The target is the curli assembly protein CsgC from Rhodothermales, possibly just one domain of it.

Target sequence: MMRLLVLLGALFACMSSPSSLPSRSAQIHVERGATYVLSAVAEADGPARGAYDIEVRRQGAAGSSVARQSGAFELLDAGTRTLSTQSVSAAPGDHIVVSLTVTWADGQISRDALDETVGDAPAR

Starting minibinder: GPESNVEVAPEKGPPIPAADMTEAEVERIREQYAEQFRRYLEAPGLRIEDLDAEAERRDGLLTLRAEARAILAGNTLTLPPFKFQPQ

Predicted complex (target, then binder):
Amino acid sequence: MMRLLVLLGALFACMSSPSSLPSRSAQIHVERGATYVLSAVAEADGPARGAYDIEVRRQGAAGSSVARQSGAFELLDAGTRTLSTQSVSAAPGDHIVVSLTVTWADGQISRDALDETVGDAPAR
Amino acid sequence: GPESNVEVAPEKGPPIPAADMTEAEVERIREQYAEQFRRYLEAPGLRIEDLDAEAERRDGLLTLRAEARAILAGNTLTLPPFKFQPQ
């Protein structure tokens, strides 16, 4: 009797997984060419607000650079929104590292990252 | 649309031979670096709020660093490569 109650309590806690939470995501989109065109894209299943932070690092034979962009955004309806777009020079052998963080007003956090060498076969 | 915050650090260039530089020459180069970086950031939609440049001589070579904070109108940032051309 008591052990069944404990199992039900633990099972109930484990089964409270929140499939009903709002769906929120963030993704880095990349267009590869003589320049890399890098976009931060947010997606939500309904109206949402948040803040983004994207950092693009480029390391090449001549050295490195960093450009970081941040701001607030709003989605009025379900869908996607491009939050930022950066264009960076991309010579073969350059190392491109991108980090995206979106902090949603409901406390959710969405992240994406890109880490590749220009001219190599991309992972995605 | 909403403004965004931007932070930029320029690409590191080739080291500058500096064994024979005086402190005044180092400071003049730092000022040139800061001014050229400022002009580089004067682009449509970009407003510089703060810019720092530093010069350090070590092992007979001069290292230059800079960082700027700016406000971007909109969300699209395009920056060509920065090239520093000392006097």

All structures and effects on binding here are a model's predictions, presumably reasonable but not measured.

Round 1 makes two substitutions in the binder, p.Val6Tyr and p.Thr76Asn. Val6, in strand 1, only grazes target Arg68 and Gln69, while Thr76, in strand 4, grazes target Gln69 and Thr85. The pair underperforms in silico, so the starting design remains the template. Tyr6 rests against target Gln69, but binder Ser4 stops doing so, and binder Asn75 loses its packing against target Ser84 and its backbone hydrogen bond to target Thr85. These losses may outweigh the gain.

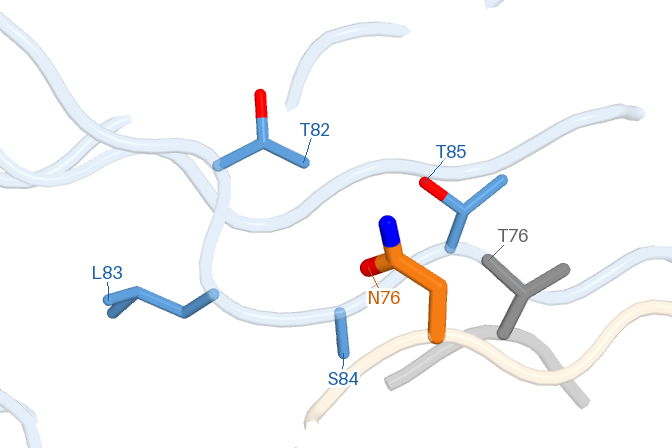
p.Thr76Asn near target Thr82, Leu83, Ser84 and Thr85, with the old side chain gray, the new one orange and target residues blue. In every panel, a dashed line is a polar contact in that particular model; the discussion ignores those that don't recur across predictions.

Round 2 tests p.Glu7Ile. Glu7 pairs with target Arg68 through backbone hydrogen bonding, as neighboring strands do in a β-sheet. The substitution is predicted to improve binding and enters the template. Ile7 keeps that pairing, and binder Leu79 gains a backbone bond to target Ser87. Isoleucine's preference for strands might help, although the local contacts do not explain the gain.

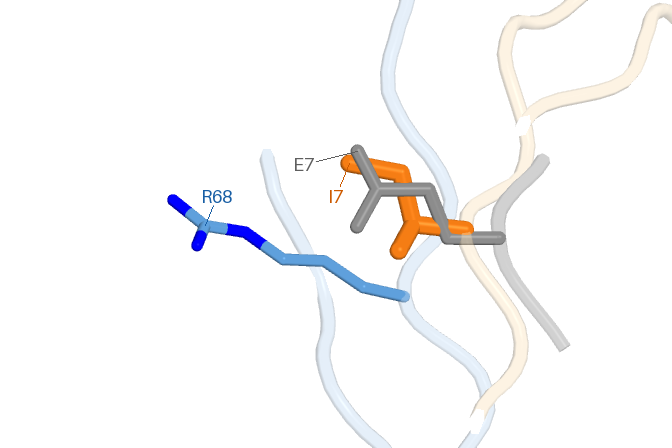
p.Glu7Ile beside target Arg68.

Round 3 combines p.Pro10Val and p.Gly13Asn. Pro10 brushes target Ser64, and Gly13, in the following loop, has no stable contact. This design ranks better, and both substitutions are carried forward. Val10 leans on target Ser65, Asn13 skims the target from Gly60 to Gly63, and binder Glu11 exchanges its earlier contacts with target Ser64 for backbone pairing. Proline lacks an amide hydrogen and fits strands poorly, so removing it plausibly extends the sheet, though neither substitution is tested alone.

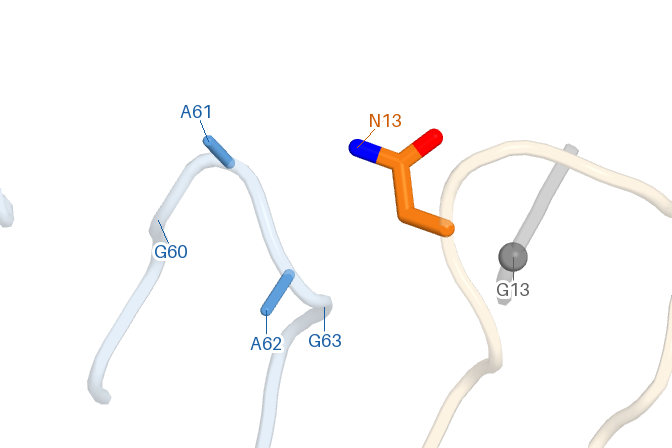
p.Gly13Asn near target Gly60, Ala61, Ala62 and Gly63.

Round 4 introduces p.Asn5Asp at a residue whose backbone pairs with target Ser70. The ranking hardly moves, and the template stands. Asp5 makes the same bond, which presumably depends little on side-chain charge.

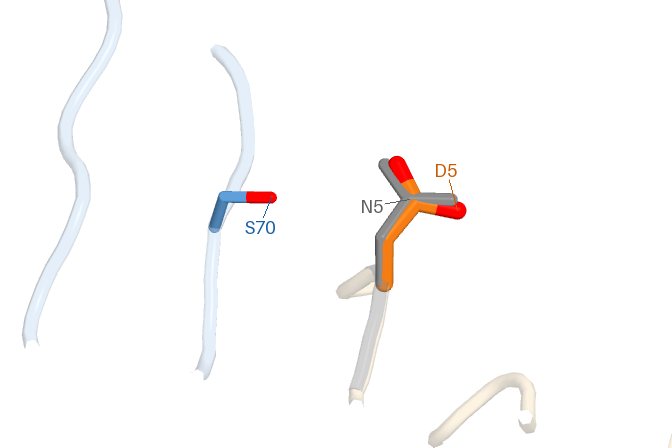
p.Asn5Asp beside target Ser70.

In round 5, p.Pro14Leu replaces a loop residue that just reaches target Ala61. It is predicted to be tolerated but is not adopted. Leu14 finds no lasting contact, so its hydrophobic side chain seems to have nothing to bury against.

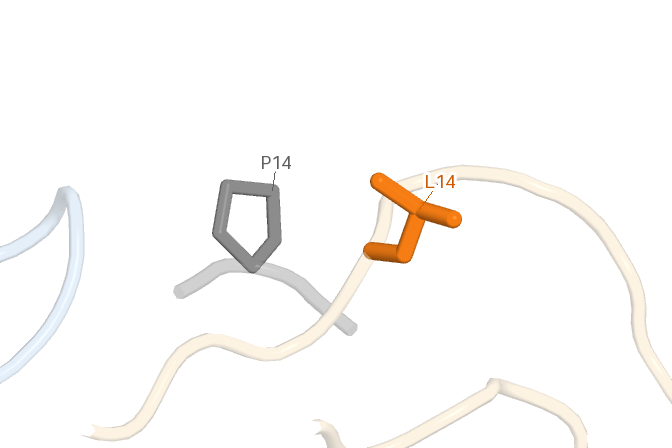
p.Pro14Leu, with the old binder laid onto the new pose and no target residue close enough to draw.

Round 6 brings p.Val10Leu, p.Asn13Thr, p.Asn75Leu and p.Thr78Gln. Val10 and Thr78 lie against target Ser65 and Ser87, respectively, and Asn13 skims the target loop around Gly63. Asn75 hydrogen-bonds to target Gln69, Leu83 and Thr85 and nestles against target Leu83 and Ser84. The variant performs on a par with the template, which stays. Leu10 still meets target Ser65 and Thr13 settles against target Gly63, but Gln78 loosens and Leu75 retains only the backbone bond to target Thr85. Either the lost contacts matter little or the changes offset one another.

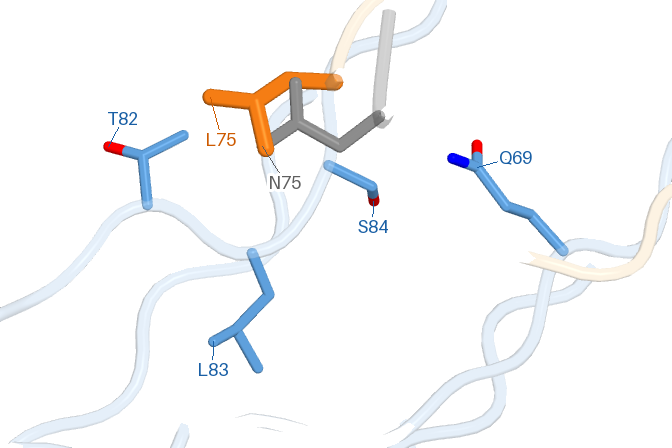
p.Asn75Leu near target Gln69, Thr82, Leu83 and Ser84.

Round 7 applies p.Asn5Asp, p.Ile7Glu, p.Pro44Arg and p.Pro81Leu. Asn5 and Ile7 pair with target Ser70 and Arg68, Pro44 sits in a helix without steady target contact, and the loop residue Pro81 rests on target Ser89. The combination outperforms the template in silico and replaces it, restoring the original Glu7.

Positions 5 and 7 keep their pairing, and Arg44 stays off the interface. Leu81 packs against target Ala62 and makes a backbone hydrogen bond to target Ser89, while binder Asn13 gains hydrogen bonds to target Gly60 and Ser64. Leucine's nonpolar reach and freer backbone make position 81 a plausible contributor, but the credit belongs to the set.

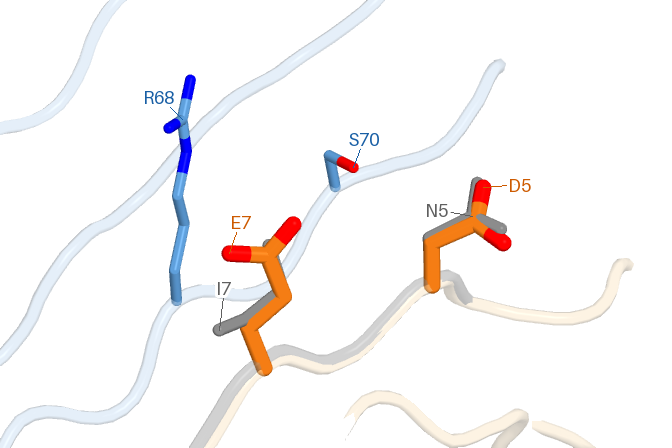
p.Asn5Asp and p.Ile7Glu beside target Ser70 and Arg68.

Round 8 tries p.Pro2Gln, p.Val6Asn, p.Val10His and p.Leu81Phe. In the template, Pro2 grazes target Ala72, Val6 rests on target Gln69, Val10 lightly touches target Ser64 and Ser65, and Leu81 contacts target Ala62 and Ser89. The design ranks about level and is not kept. Gln2 and His10 make only glancing contacts, Asn6 adds a hydrogen bond to target Gln69, and Phe81 spreads across target Arg58, Ala62, Ser89 and Ala90. There appears to be room for a ring, but losses elsewhere, including binder Leu77's contact with target Gln86, may cancel any benefit.

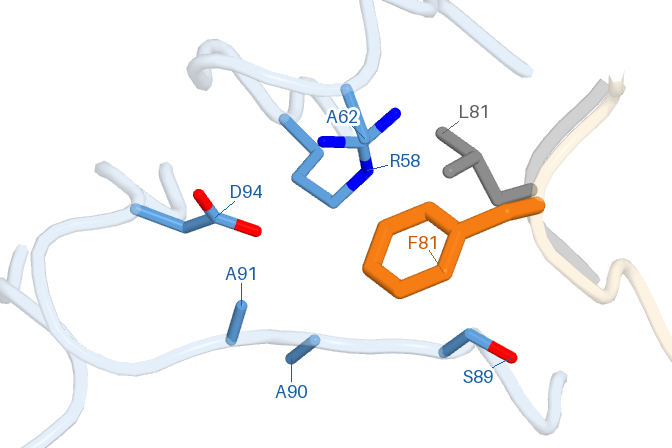
p.Leu81Phe among target Arg58, Ala62, Ser89, Ala90, Ala91 and Asp94.

Round 9 joins p.Asp5Glu with p.Ala9Ser, at residues paired with target Ser70 and Val66. Predicted binding is essentially unchanged, as is the template. Both backbone pairings survive, probably because they do not call on the side chains.

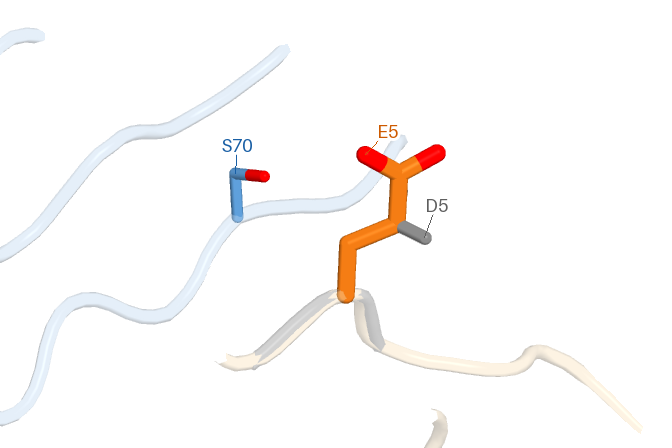
p.Asp5Glu beside target Ser70.

Round 10 comprises p.Glu7Met, p.Glu11Leu, p.Thr78Ser and p.Leu81Asn. Glu7 and Glu11 pair with target Arg68 and Ser64, Thr78 lies against target Ser87, and Leu81 contacts target Ala62 and Ser89. The set is predicted to impair binding severely and is discarded. The binder shifts, and positions 7 and 11 lose their backbone pairing. Ser78 makes only faint contact, and Asn81 hydrogen-bonds to target Ser89 but leaves target Ala62. Binder Val6 now pairs with target Ser70, suggesting that strand 1 has slipped out of register. No single substitution can be blamed.

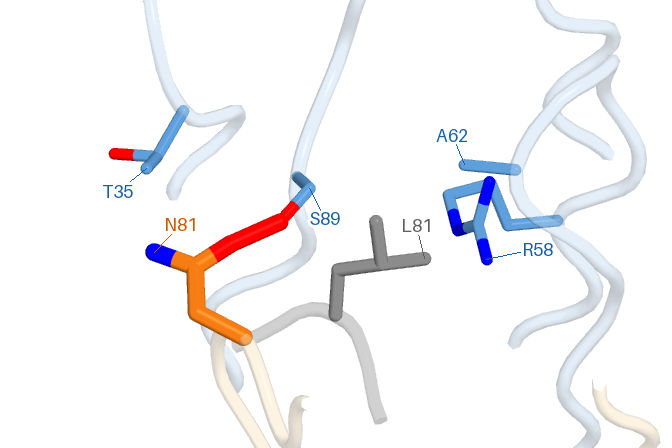
p.Leu81Asn near target Thr35, Arg58, Ala62 and Ser89.

Round 11 makes p.Asn75Leu and p.Leu79Met. Asn75 contacts target Gln69 and Leu83 through Thr85, and Leu79 pairs with target Ser87. The outcome is neutral in silico, leaving the template in place. Leu75 keeps backbone bonds to target Gln69 and Thr85 but releases target Leu83 and Ser84. Met79 adds pairing with target Ser89 and packing against target Val88, which may compensate.

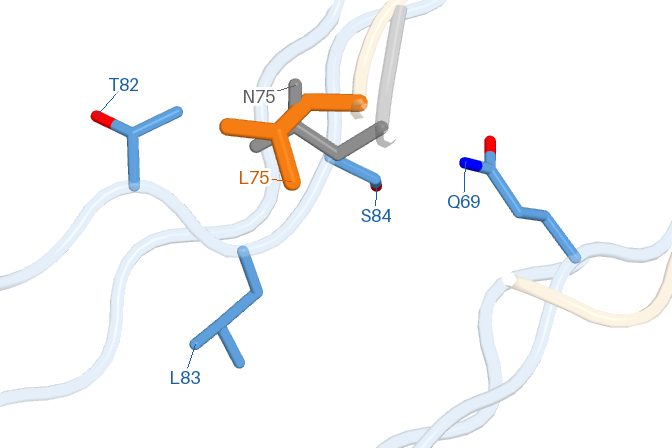
p.Asn75Leu near target Gln69, Thr82, Leu83 and Ser84.

Round 12 tests p.Asp5Asn, p.Val10Pro, p.Asn13Leu and p.Leu79Met. Asp5 and Leu79 pair with target Ser70 and Ser87, Val10 brushes target Ser64 and Ser65, and Asn13 contacts target Gly60, Gly63 and Ser64. This variant ranks far worse and is dropped. Positions 5 and 79 stay paired, but Leu13 loses touch with the target, binder Glu11 unpairs from target Ser64, and binder Leu81 leaves target Ala62. Pro10 is a likely suspect, since Glu11 also lacked that pairing before round 3, though Leu13 may contribute.

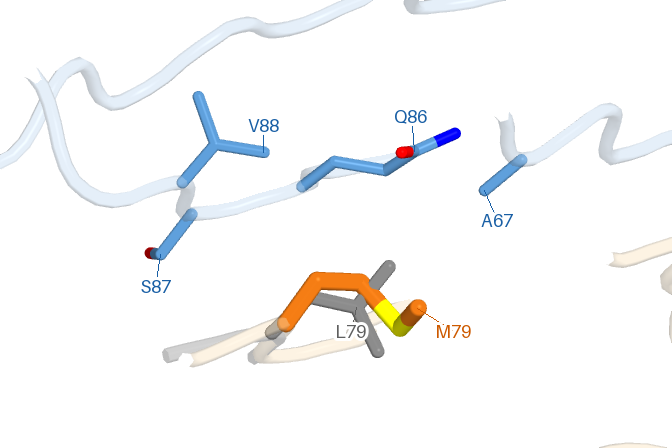
p.Leu79Met near target Ala67, Gln86, Ser87 and Val88.

Round 13 introduces p.Asp5Thr and p.Thr76Ser. Asp5 pairs with target Ser70, while Thr76 grazes target Gln69 and Thr85. The pair is predicted to be tolerated, with no gain to carry forward. The contacts remain the same, suggesting that neither side chain does much at the interface.

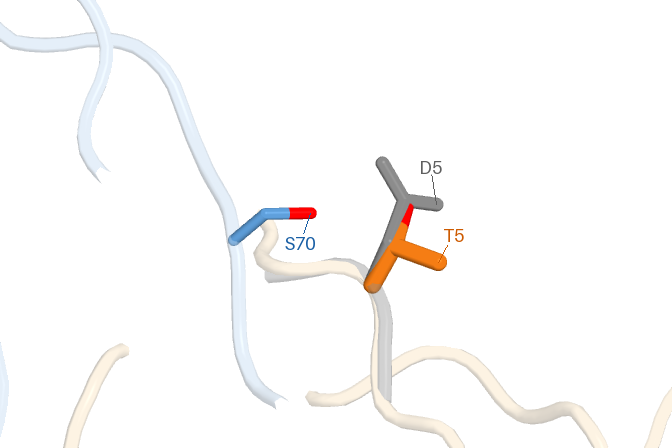
p.Asp5Thr beside target Ser70.

In round 14, p.Asn13Gly removes a side chain from the residue that hydrogen-bonds to target Gly60 and Ser64 and rests on target Gly63. The ranking is much the same, and the template keeps Asn13. Gly13 only skims the target loop, so those bonds seem dispensable, perhaps because water can satisfy exposed polar groups equally well. By inference, this also favors Val10 as the useful change in round 3.

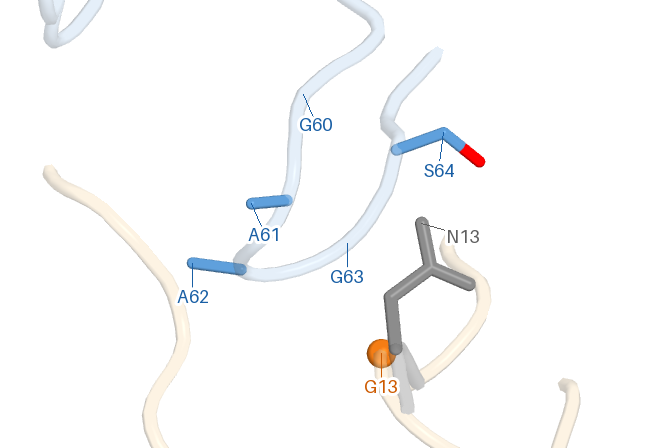
p.Asn13Gly near target Gly60, Ala61, Ala62, Gly63 and Ser64.

Round 15 combines p.Asp5Pro, p.Asn75Ala, p.Thr76Val and p.Leu81Pro. Asp5 pairs with target Ser70, Asn75 and Thr76 sit by target Gln69 and Thr85, and Leu81 contacts target Ala62 and Ser89. Together they are predicted to be damaging and are not retained. Pro5 keeps a backbone bond, but neighboring Ser4 loses its hydrogen bonds to target Tyr52 and Gln69. Ala75 releases target Leu83 and Ser84, Val76 changes little, and Pro81 merely rests on target Ser89. Since Leu75 gave up similar contacts without an overall penalty, the prolines are the likelier cause.

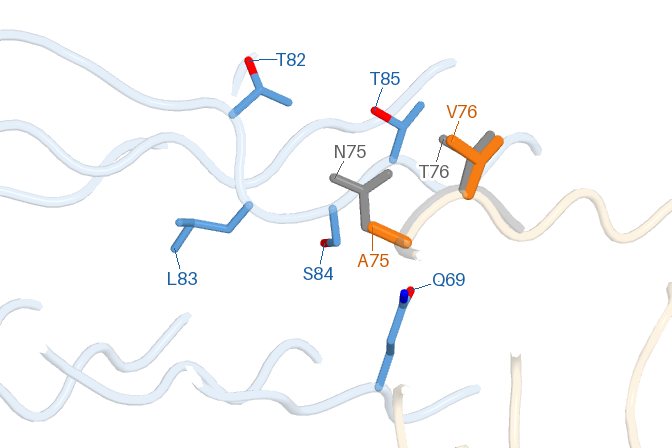
p.Asn75Ala and p.Thr76Val near target Gln69, Thr82, Leu83, Ser84 and Thr85.

Round 16 tries p.Glu7Phe and p.Thr76Asn, at residues that respectively pair with target Arg68 and graze target Gln69 and Thr85. The design neither outperforms nor underperforms in silico, and the template holds. Both keep their contacts, again pointing to the backbone as what counts at position 7. Asn76's apparent harmlessness here casts suspicion on Tyr6 in round 1.

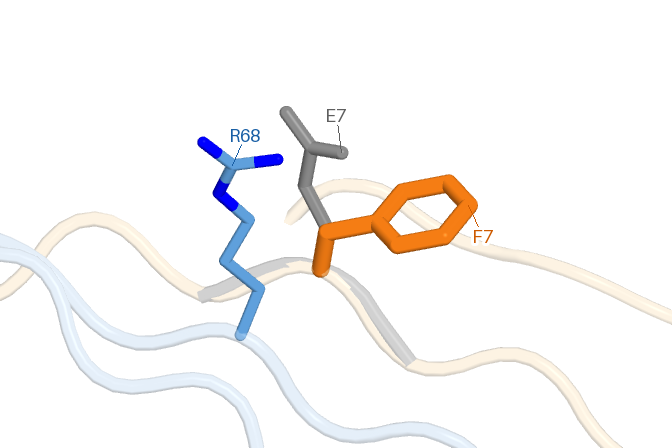
p.Glu7Phe beside target Arg68.

The best design is the template from round 7, which ranks far better than the start and has a confidently predicted interface. It carries p.Asn5Asp, p.Pro10Val, p.Gly13Asn, p.Pro44Arg and p.Pro81Leu.

Final sequence: GPESDVEVAVEKNPPIPAADMTEAEVERIREQYAEQFRRYLEARGLRIEDLDAEAERRDGLLTLRAEARAILAGNTLTLPLFKFQPQ

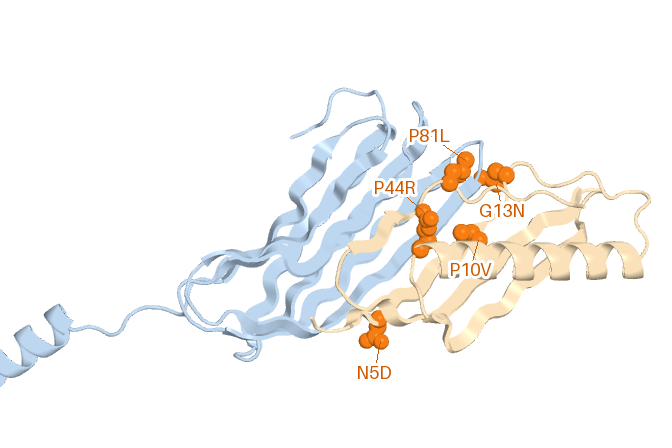
The whole final complex, with the target pale blue, the binder pale orange and side chains that differ from the start as orange spheres.

The predictions favor a binder that pairs with two target strands. Binder positions 5, 7, 9 and 11 align with target Ser70, Arg68, Val66 and Ser64, while positions 75, 77 and 79 run along target Thr85 and Ser87. These bonds use the backbone, leaving side chains considerable freedom: Asn, Asp, Glu or Thr at 5, Glu, Ile or Phe at 7, and Ala or Ser at 9.

Among side chains, the favored designs keep Ser4 and a modestly sized residue at 6 by target Gln69, Leu77 against target Gln86, and a large hydrophobic residue, Leu or Phe, at 81 to reach target Ala62. Extra contacts at 13 and 75 appear optional. On the evidence of combined substitutions, the predictions disfavor proline at 10 and perhaps at 5 and 81, possibly tyrosine at 6, and changes that pull strand 1 out of register.